User: The target is an excisionase-family DNA binding domain protein from Kribbella: MSERDGLTEGDLFPMSIAEASITNTAPLLLTVEQAAQQLGIGRTTVFALLKSGELESIPLGRLRRIPAECITEYIDRLRAAARDNRQAA

The starting nanobody, numbered sequentially along its chain, is: QVQLVESGGGLVQPGGSLRLSCAASGFSVSDKIMNWYRQVPGQGLEWVTSILAIGTAHYADSVKGRFTVSRDNPKSTVSLQMNSLKPEDTGVYYCMALEPGPIIEFHWGQGTQVTVSS

Predicted complex (target, then binder):
């Protein structure tokens, strides 16, 4: 299940992003370290999740960044898996 | 042995408050996503709230503004403050600990009953 089909027109233009970013309380793109801190796991585990496809990332030059929405989507999948685990018992 | 034990449930009138507690033993909660789910009579298991290891909390729309989750890592506890309770909040509340990663383990508590009725 995907909550997004990809980029929207707003994602391609800085003016929309800048306006939203004035009230930004968290980065829209996370470093691997920031994603690890949010999930409570090590950087090696984040890389394993990226390799398996459980988290998405985008290249930014020589760096990789993890969209904050991908963290939310991953956690949503974990919540659904937990519910299925409880109900299967 | 890894164990989660919920407490603080009970009978309360609509508009009232309860504070649930979840005590962990046999593992550290500091690097876990801690969660509350509820089993509502006649419905499936419903996610209520999560609190990430870094302390960020997320809430189901049905409880935003009324419920507050918190963690106390040194005491190995997670709490759920429930205010402005409604009859639809009635159910068995479960604490659940999980660690994200390629191998995922779910640890569930036994549940505590919350009943909101006049």
């Amino acid at each position: 299940m995907s909550e997004r089909d990809g980029l929207t027109e707003g994602d391609l233009f800085p003016m929309s992003i800048a306006e939203a970013s004035i009230t930004n309380t968290a980065p829209l793109l996370l470093t691997v370290e920031q994603a690890a801190q949010q999930l409570g796991i090590g950087r090696t585990t984040v890389f394993a999740l990226l390799k398996s496809g459980e988290l998405e990332s985008i290249p930014l030059g020589r760096l990789r960044r993890i969209p904050a929405e991908c963290i939310t989507e991953y956690i949503d999948r974990l919540r659904a898996a937990a519910r299925d685990n409880r109900q299967a018992a | 042995q890894v164990q989660l034990v919920e407490s603080g449930g009970g009978l309360v009138q609509p508009g009232g408050s309860l504070r649930l507690s979840c005590a962990a033993s046999g593992f550290s909660v500091s690097d876990k996503i801690m969660n509350w789910y509820r089993q509502v009579p006649g419905q499936g298991l419903e996610w209520v709230t999560s609190i990430l290891a870094i302390g960020t909390a997320h809430y189901a729309d049905s409880v935003k503004g009324r419920f507050t989750v918190s963690r106390d890592n040194p005491k190995s506890t997670v709490s759920l403050q429930m205010n402005s309770l409604k009859p639809e909040d009635t159910g068995v509340y479960y604490c659940m600990a999980l660690e994200p990663g390629p191998i995922i383990e779910f640890h569930w508590g036994q549940g505590t009953q919350v009943t909101v009725s006049s």

Advisor: The structures and effects described here are computed, not measured, so real binding may differ.

User: The first round is Glu99Arg in the binder's CDR3, where the glutamate has no steady target contact. What happens?

Advisor: The variant is predicted to bind much more weakly, and no reliable pose emerges. Contacts don't explain this, though reversing the charge may disturb the loop.

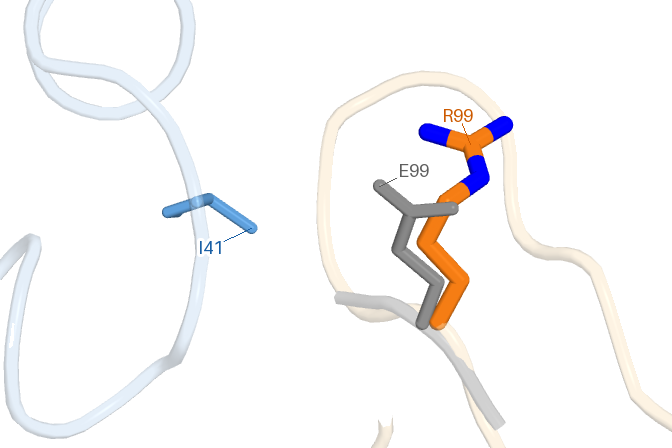
Glu99Arg overlaid on the earlier pose near target Ile41, with the old side chain gray, the new one orange and target residues blue. Here and below, any dashes link polar atoms that lie close in one sampled model; the discussion ignores those that don't recur across predictions.

User: What about Phe106Val? This CDR3 ring rests on the target's helical Ala81, Ala82 and Asn85.

Advisor: Predicted binding is far worse, with no dependable placement. Alanines leave a fairly flat helix surface, which a broad ring probably covers better than valine can.

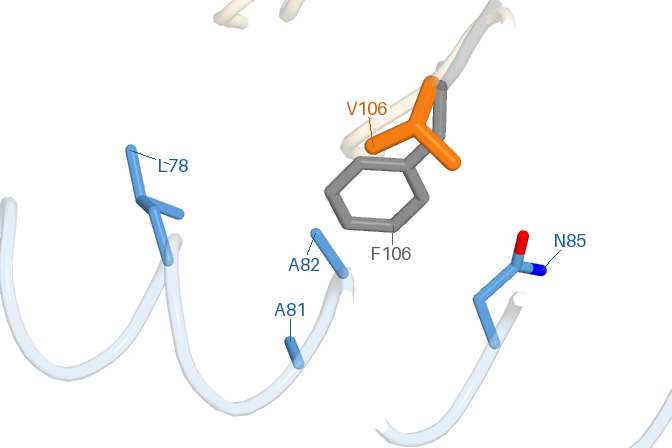
Phe106Val on the earlier pose, with target Ala81, Ala82 and Asn85.

User: Next is Gly101Asn, in CDR3. The glycine's backbone hydrogen-bonds to target Tyr74.

Advisor: This is predicted to bind much worse, and its position is uncertain. Glycine permits backbone angles that other residues resist, and the loop may rely on that.

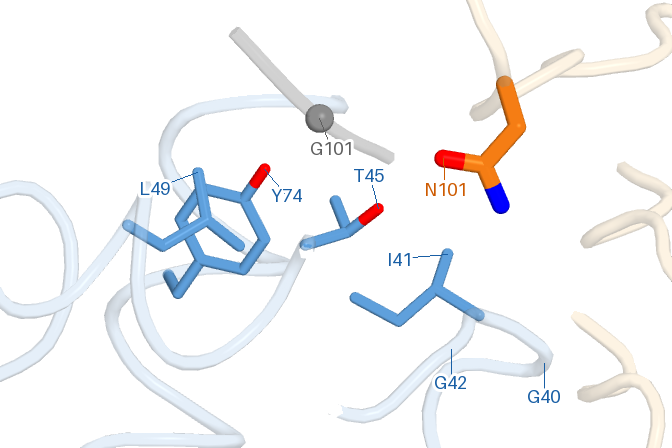
Gly101Asn overlaid on the earlier pose near target Ile41, Thr45 and Tyr74.

User: How does Phe106Ile fare against Ala81, Ala82 and Asn85?

Advisor: It too is predicted to bind far more weakly, without a trustworthy pose. Isoleucine is larger than valine and very hydrophobic, but seemingly no replacement for the flat ring.

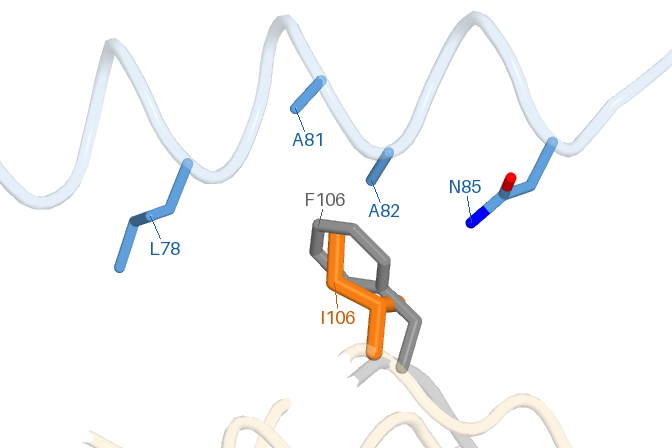
Phe106Ile beside target Ala81, Ala82 and Asn85.

User: And Gly101Ala, at the glycine bonded to Tyr74?

Advisor: Much weaker binding is predicted, and the complex is unresolved. Even a methyl group is costly, suggesting that the position needs glycine's flexibility or lacks room for a side chain.

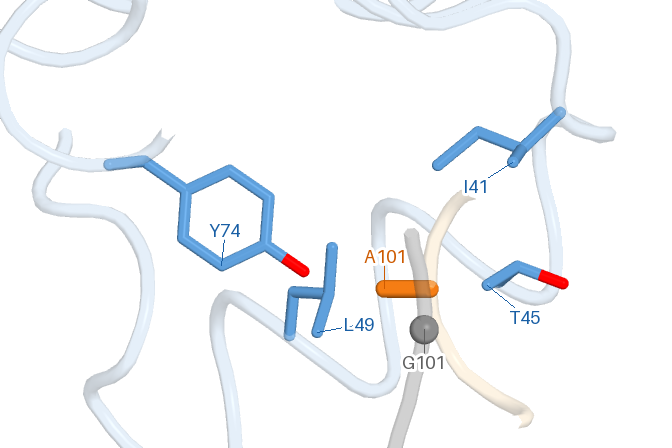
Gly101Ala on the earlier pose, near target Ile41, Thr45 and Tyr74.

User: Now take Leu52Phe + Met96Ile + Pro102Arg. Leu52, in CDR2, lies against target Ile75. In CDR3, Met96 grazes target Ala82, and Pro102 grazes Thr45, Ala48 and Leu49.

Advisor: Together they are predicted to bind far worse, with no credible pose. Crowding at Ile75 or a looser CDR3 could be responsible, but the substitutions can't be separated.

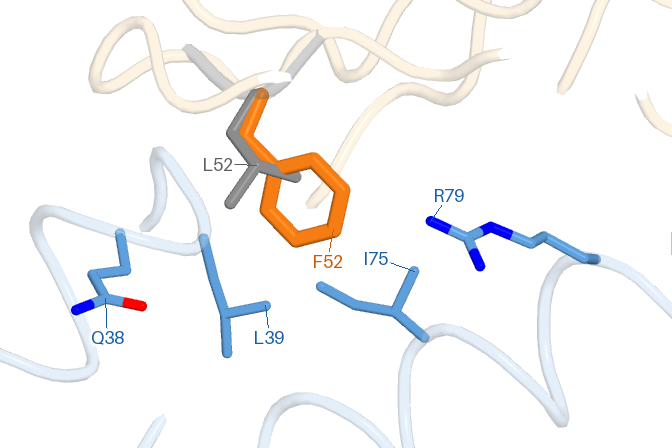
Leu52Phe overlaid on the earlier pose, with target Gln38, Ile75 and Arg79.

User: What does Leu52Ala do by itself, at that contact with Ile75?

Advisor: The nanobody is predicted to bind much more weakly and can't be placed with confidence. Alanine probably falls short of Ile75, whereas leucine is long enough for hydrophobic packing.

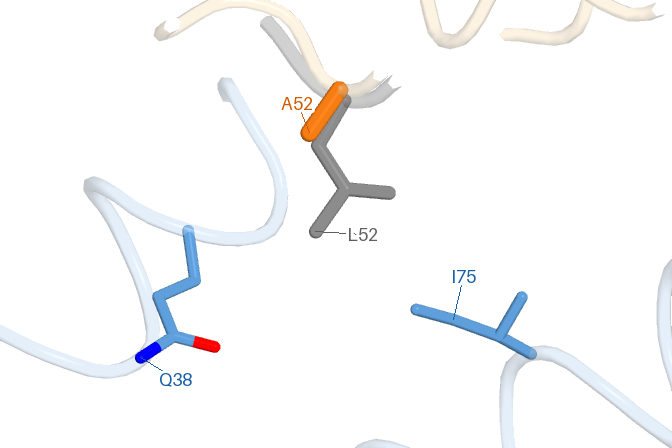
Leu52Ala on the earlier pose beside target Gln38 and Ile75.

User: And Pro102Ala alone, where the proline brushes Thr45, Ala48 and Leu49?

Advisor: Predicted binding is again far worse, with no settled pose. Such light contacts hardly account for that, so proline's rigid ring may be shaping CDR3.

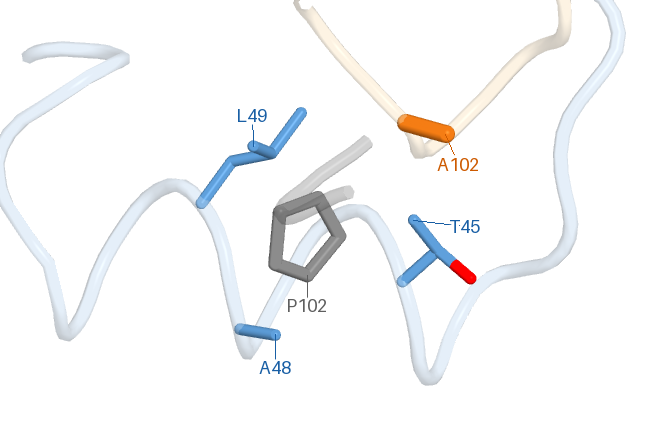
Pro102Ala overlaid on the earlier pose near target Thr45, Ala48 and Leu49.

User: Consider Asp31Pro + Leu98Thr + Pro100Thr. Asp31, in CDR1, skims target Gly40. In CDR3, Leu98 meets target Leu78, and Pro100 meets Ile41, Tyr74 and Leu78.

Advisor: The combination is predicted to bind more weakly, and its pose is unreliable. Two polar threonines may suit this hydrophobic patch poorly, though the new proline could also contribute.

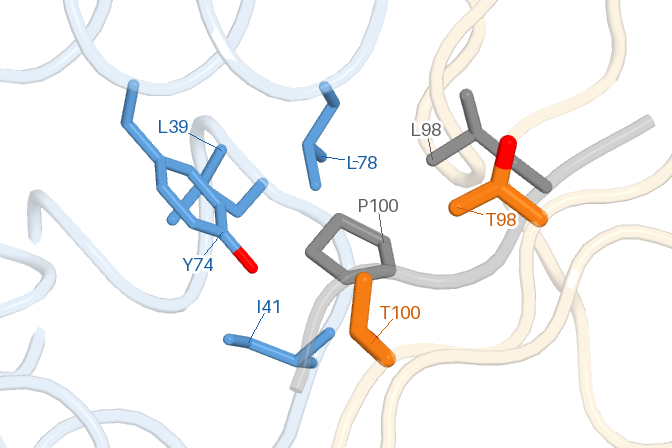
Leu98Thr and Pro100Thr with target Leu39, Ile41, Tyr74 and Leu78.

User: What comes of His58Gln in CDR2? The histidine only just reaches target Arg79.

Advisor: It is predicted to bind more tightly and replaces the starting design as the current lead. Gln58 hydrogen-bonds to Arg79, and framework Leu45 gains contact with target Gln87. Glutamine's flexible side chain probably brings its amide oxygen within easy reach of arginine's hydrogen-bond donors.

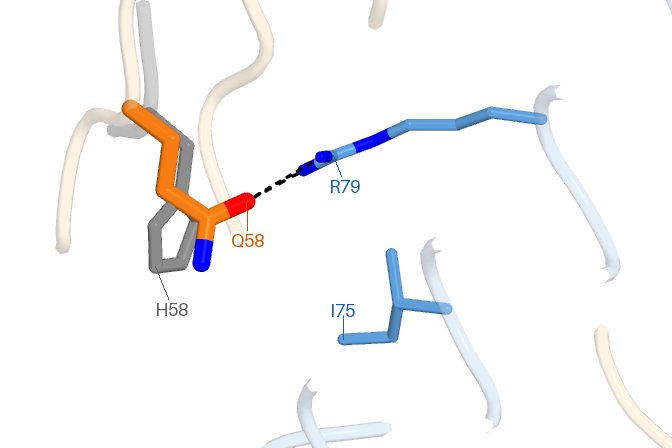
His58Gln beside target Ile75 and Arg79.

User: On that lead comes Pro100Ile. The proline now touches target Leu39, Ile41, Tyr74 and Leu78.

Advisor: Better binding is predicted, so Ile100 joins Gln58 in the current lead. It contacts Leu39, Ile41 and Leu78, and the binder's Ile33 now reaches Leu39. Its contact with Tyr74 goes, as does Gly101's hydrogen bond, but a fuller fit among the aliphatic side chains apparently outweighs both losses.

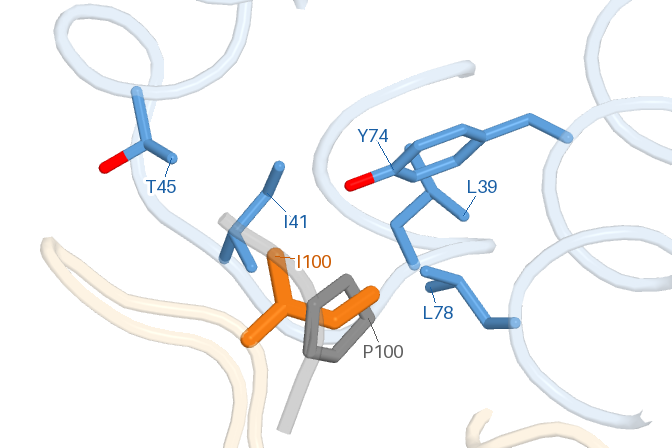
Pro100Ile among target Leu39, Ile41, Tyr74 and Leu78.

User: What about Gln58Leu, replacing the glutamine bonded to Arg79?

Advisor: That is predicted to bind worse than the current lead. Leucine makes only slight contact with Arg79, and the binder's Ser50 loses its own bond to that arginine. As leucine is similar in size, glutamine's advantage likely lies in its polar tip.

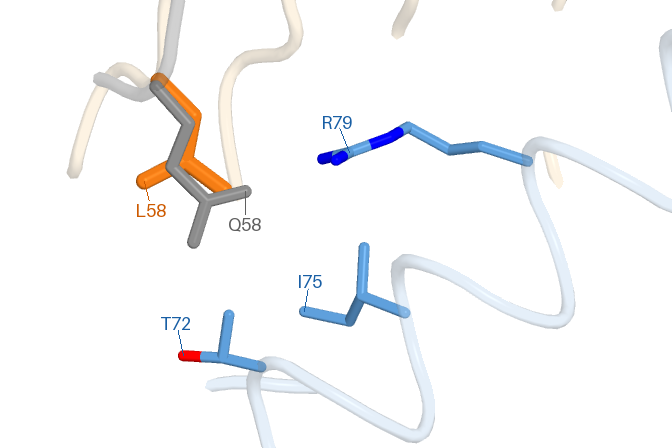
Gln58Leu near target Thr72, Ile75 and Arg79.

User: Then Phe106Leu. In the current lead, the ring covers target Ala81 and Ala82.

Advisor: The prediction is much weaker binding, with no clear pose. Leucine branches farther from the backbone than valine or isoleucine, so the missing ring looks like the common problem.

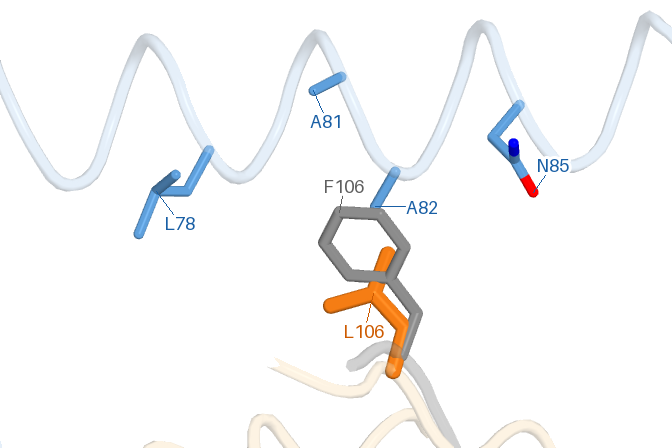
Phe106Leu on the earlier pose, with target Leu78, Ala81 and Ala82.

User: How about Ile54Arg? This CDR2 isoleucine sits against target Gln37 and Gln38, in another helix.

Advisor: It is predicted to bind far worse, and the arrangement is uncertain. Although glutamines are polar, their carbon stems can support compact hydrophobic packing, which a long, charged arginine may disrupt.

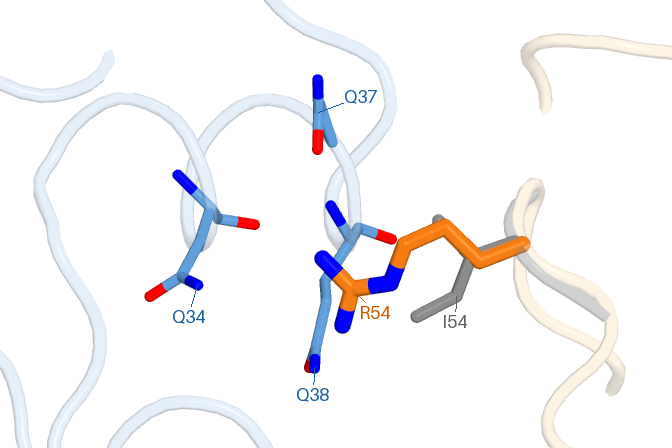
Ile54Arg overlaid on the earlier pose near target Gln34, Gln37 and Gln38.

User: And Phe106Met, at the ring over Ala81 and Ala82?

Advisor: Binding is predicted to be much weaker. Methionine still touches both alanines, while Ile54 loses target Gln37. Reaching the same residues seems insufficient, perhaps because a flexible chain lacks the ring's broad, rigid face.

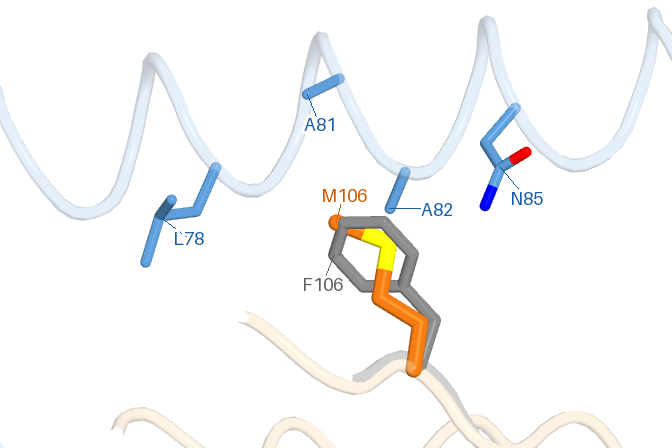
Phe106Met beside target Leu78, Ala81 and Ala82.

User: Next is Ser50Asn + Ile100Val + Phe106Val. Ser50, in CDR2, hydrogen-bonds to target Arg79. Ile100 contacts Leu39, Ile41 and Leu78, and Phe106 the two alanines.

Advisor: This set is predicted to bind far more weakly, with no convincing pose. Phe106Val was very costly alone in the starting design and may be enough here, leaving the other two effects unknown.

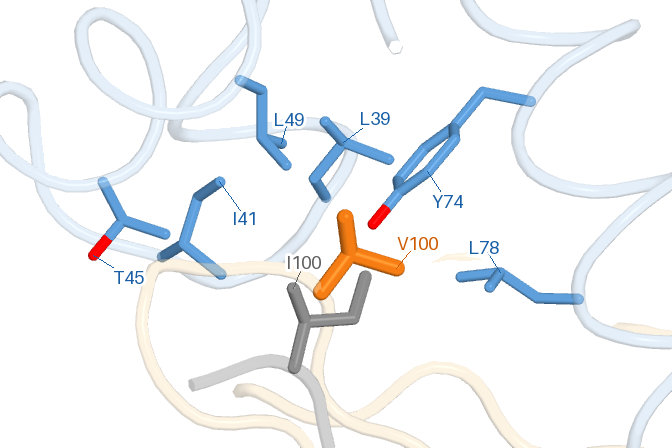
Ile100Val on the earlier pose among target Leu39, Ile41 and Leu78.

User: What does Ser50Arg do, at the serine bonded to Arg79?

Advisor: Much worse binding is predicted, and no firm placement is found. A bulky, positive side chain would plausibly crowd and repel the target's arginine.

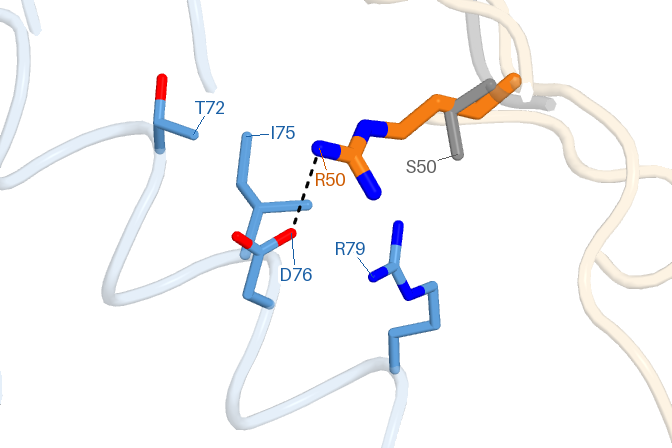
Ser50Arg near target Ile75, Asp76 and Arg79.

User: Now Ile33Thr + Ser50Gly + Ala53Val. Ile33, in CDR1, contacts target Leu39 and Ile75. Ser50 bonds to Arg79, and Ala53, in CDR2, brushes Gln37 and Gln38.

Advisor: The trio is predicted to bind more tightly and becomes the current lead. Thr33 lightly touches Ile75 and Arg79, Gly50 grazes Arg79, and Val53 presses on Gln38, while Ile54 loses Gln37. The binder's Asn35 gains a hydrogen bond to Arg79, and Leu45 a backbone hydrogen bond to Gln87. Smaller residues at 33 and 50 may let Arg79 reach Asn35 while valine adds packing, but no single substitution can be credited.

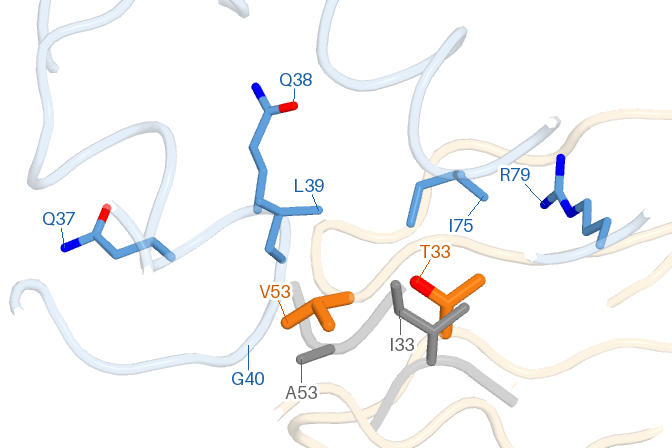
Ile33Thr and Ala53Val with target Gln38, Leu39, Ile75 and Arg79.

User: Which design is best overall?

Advisor: The current lead, carrying Ile33Thr + Ser50Gly + Ala53Val + His58Gln + Pro100Ile. It is predicted to bind far better than the start, with moderate confidence in the interface.

Its sequence is: QVQLVESGGGLVQPGGSLRLSCAASGFSVSDKTMNWYRQVPGQGLEWVTGILVIGTAQYADSVKGRFTVSRDNPKSTVSLQMNSLKPEDTGVYYCMALEIGPIIEFHWGQGTQVTVSS

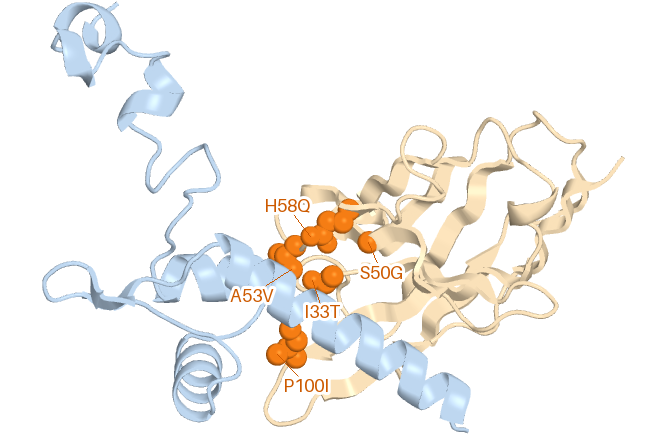
The final complex, target pale blue and binder pale orange, with side chains that differ from the start as orange spheres.

User: What does this target want from a binder?

Advisor: The predictions favor hydrophobic cover along the target's helix from Ile75 to Gln87, with polar partners for Arg79. In the binder, Asn35 and Gln58 hydrogen-bond to that arginine, Tyr37 bonds to its backbone, and Trp47 lies against it. Position 50 seems best kept small.

Aliphatic side chains suit the neighboring patches: Leu52 on target Ile75, Leu98 and Ile104 on Leu78, Ile100 among Leu39, Ile41 and Leu78, and Val53 and Ile54 on Gln38. Target Ala81 and Ala82 favor the ring of Phe106. Framework Leu45, Tyr94 and Trp108 cover the helix's far end, though no round varies them.

The predictions argue against aliphatic replacements for Phe106, alanine at 52, leucine at 58, and arginine at 50, 54 or 99. They also favor keeping Gly101 and Pro102, which probably shape CDR3 despite contributing little direct contact.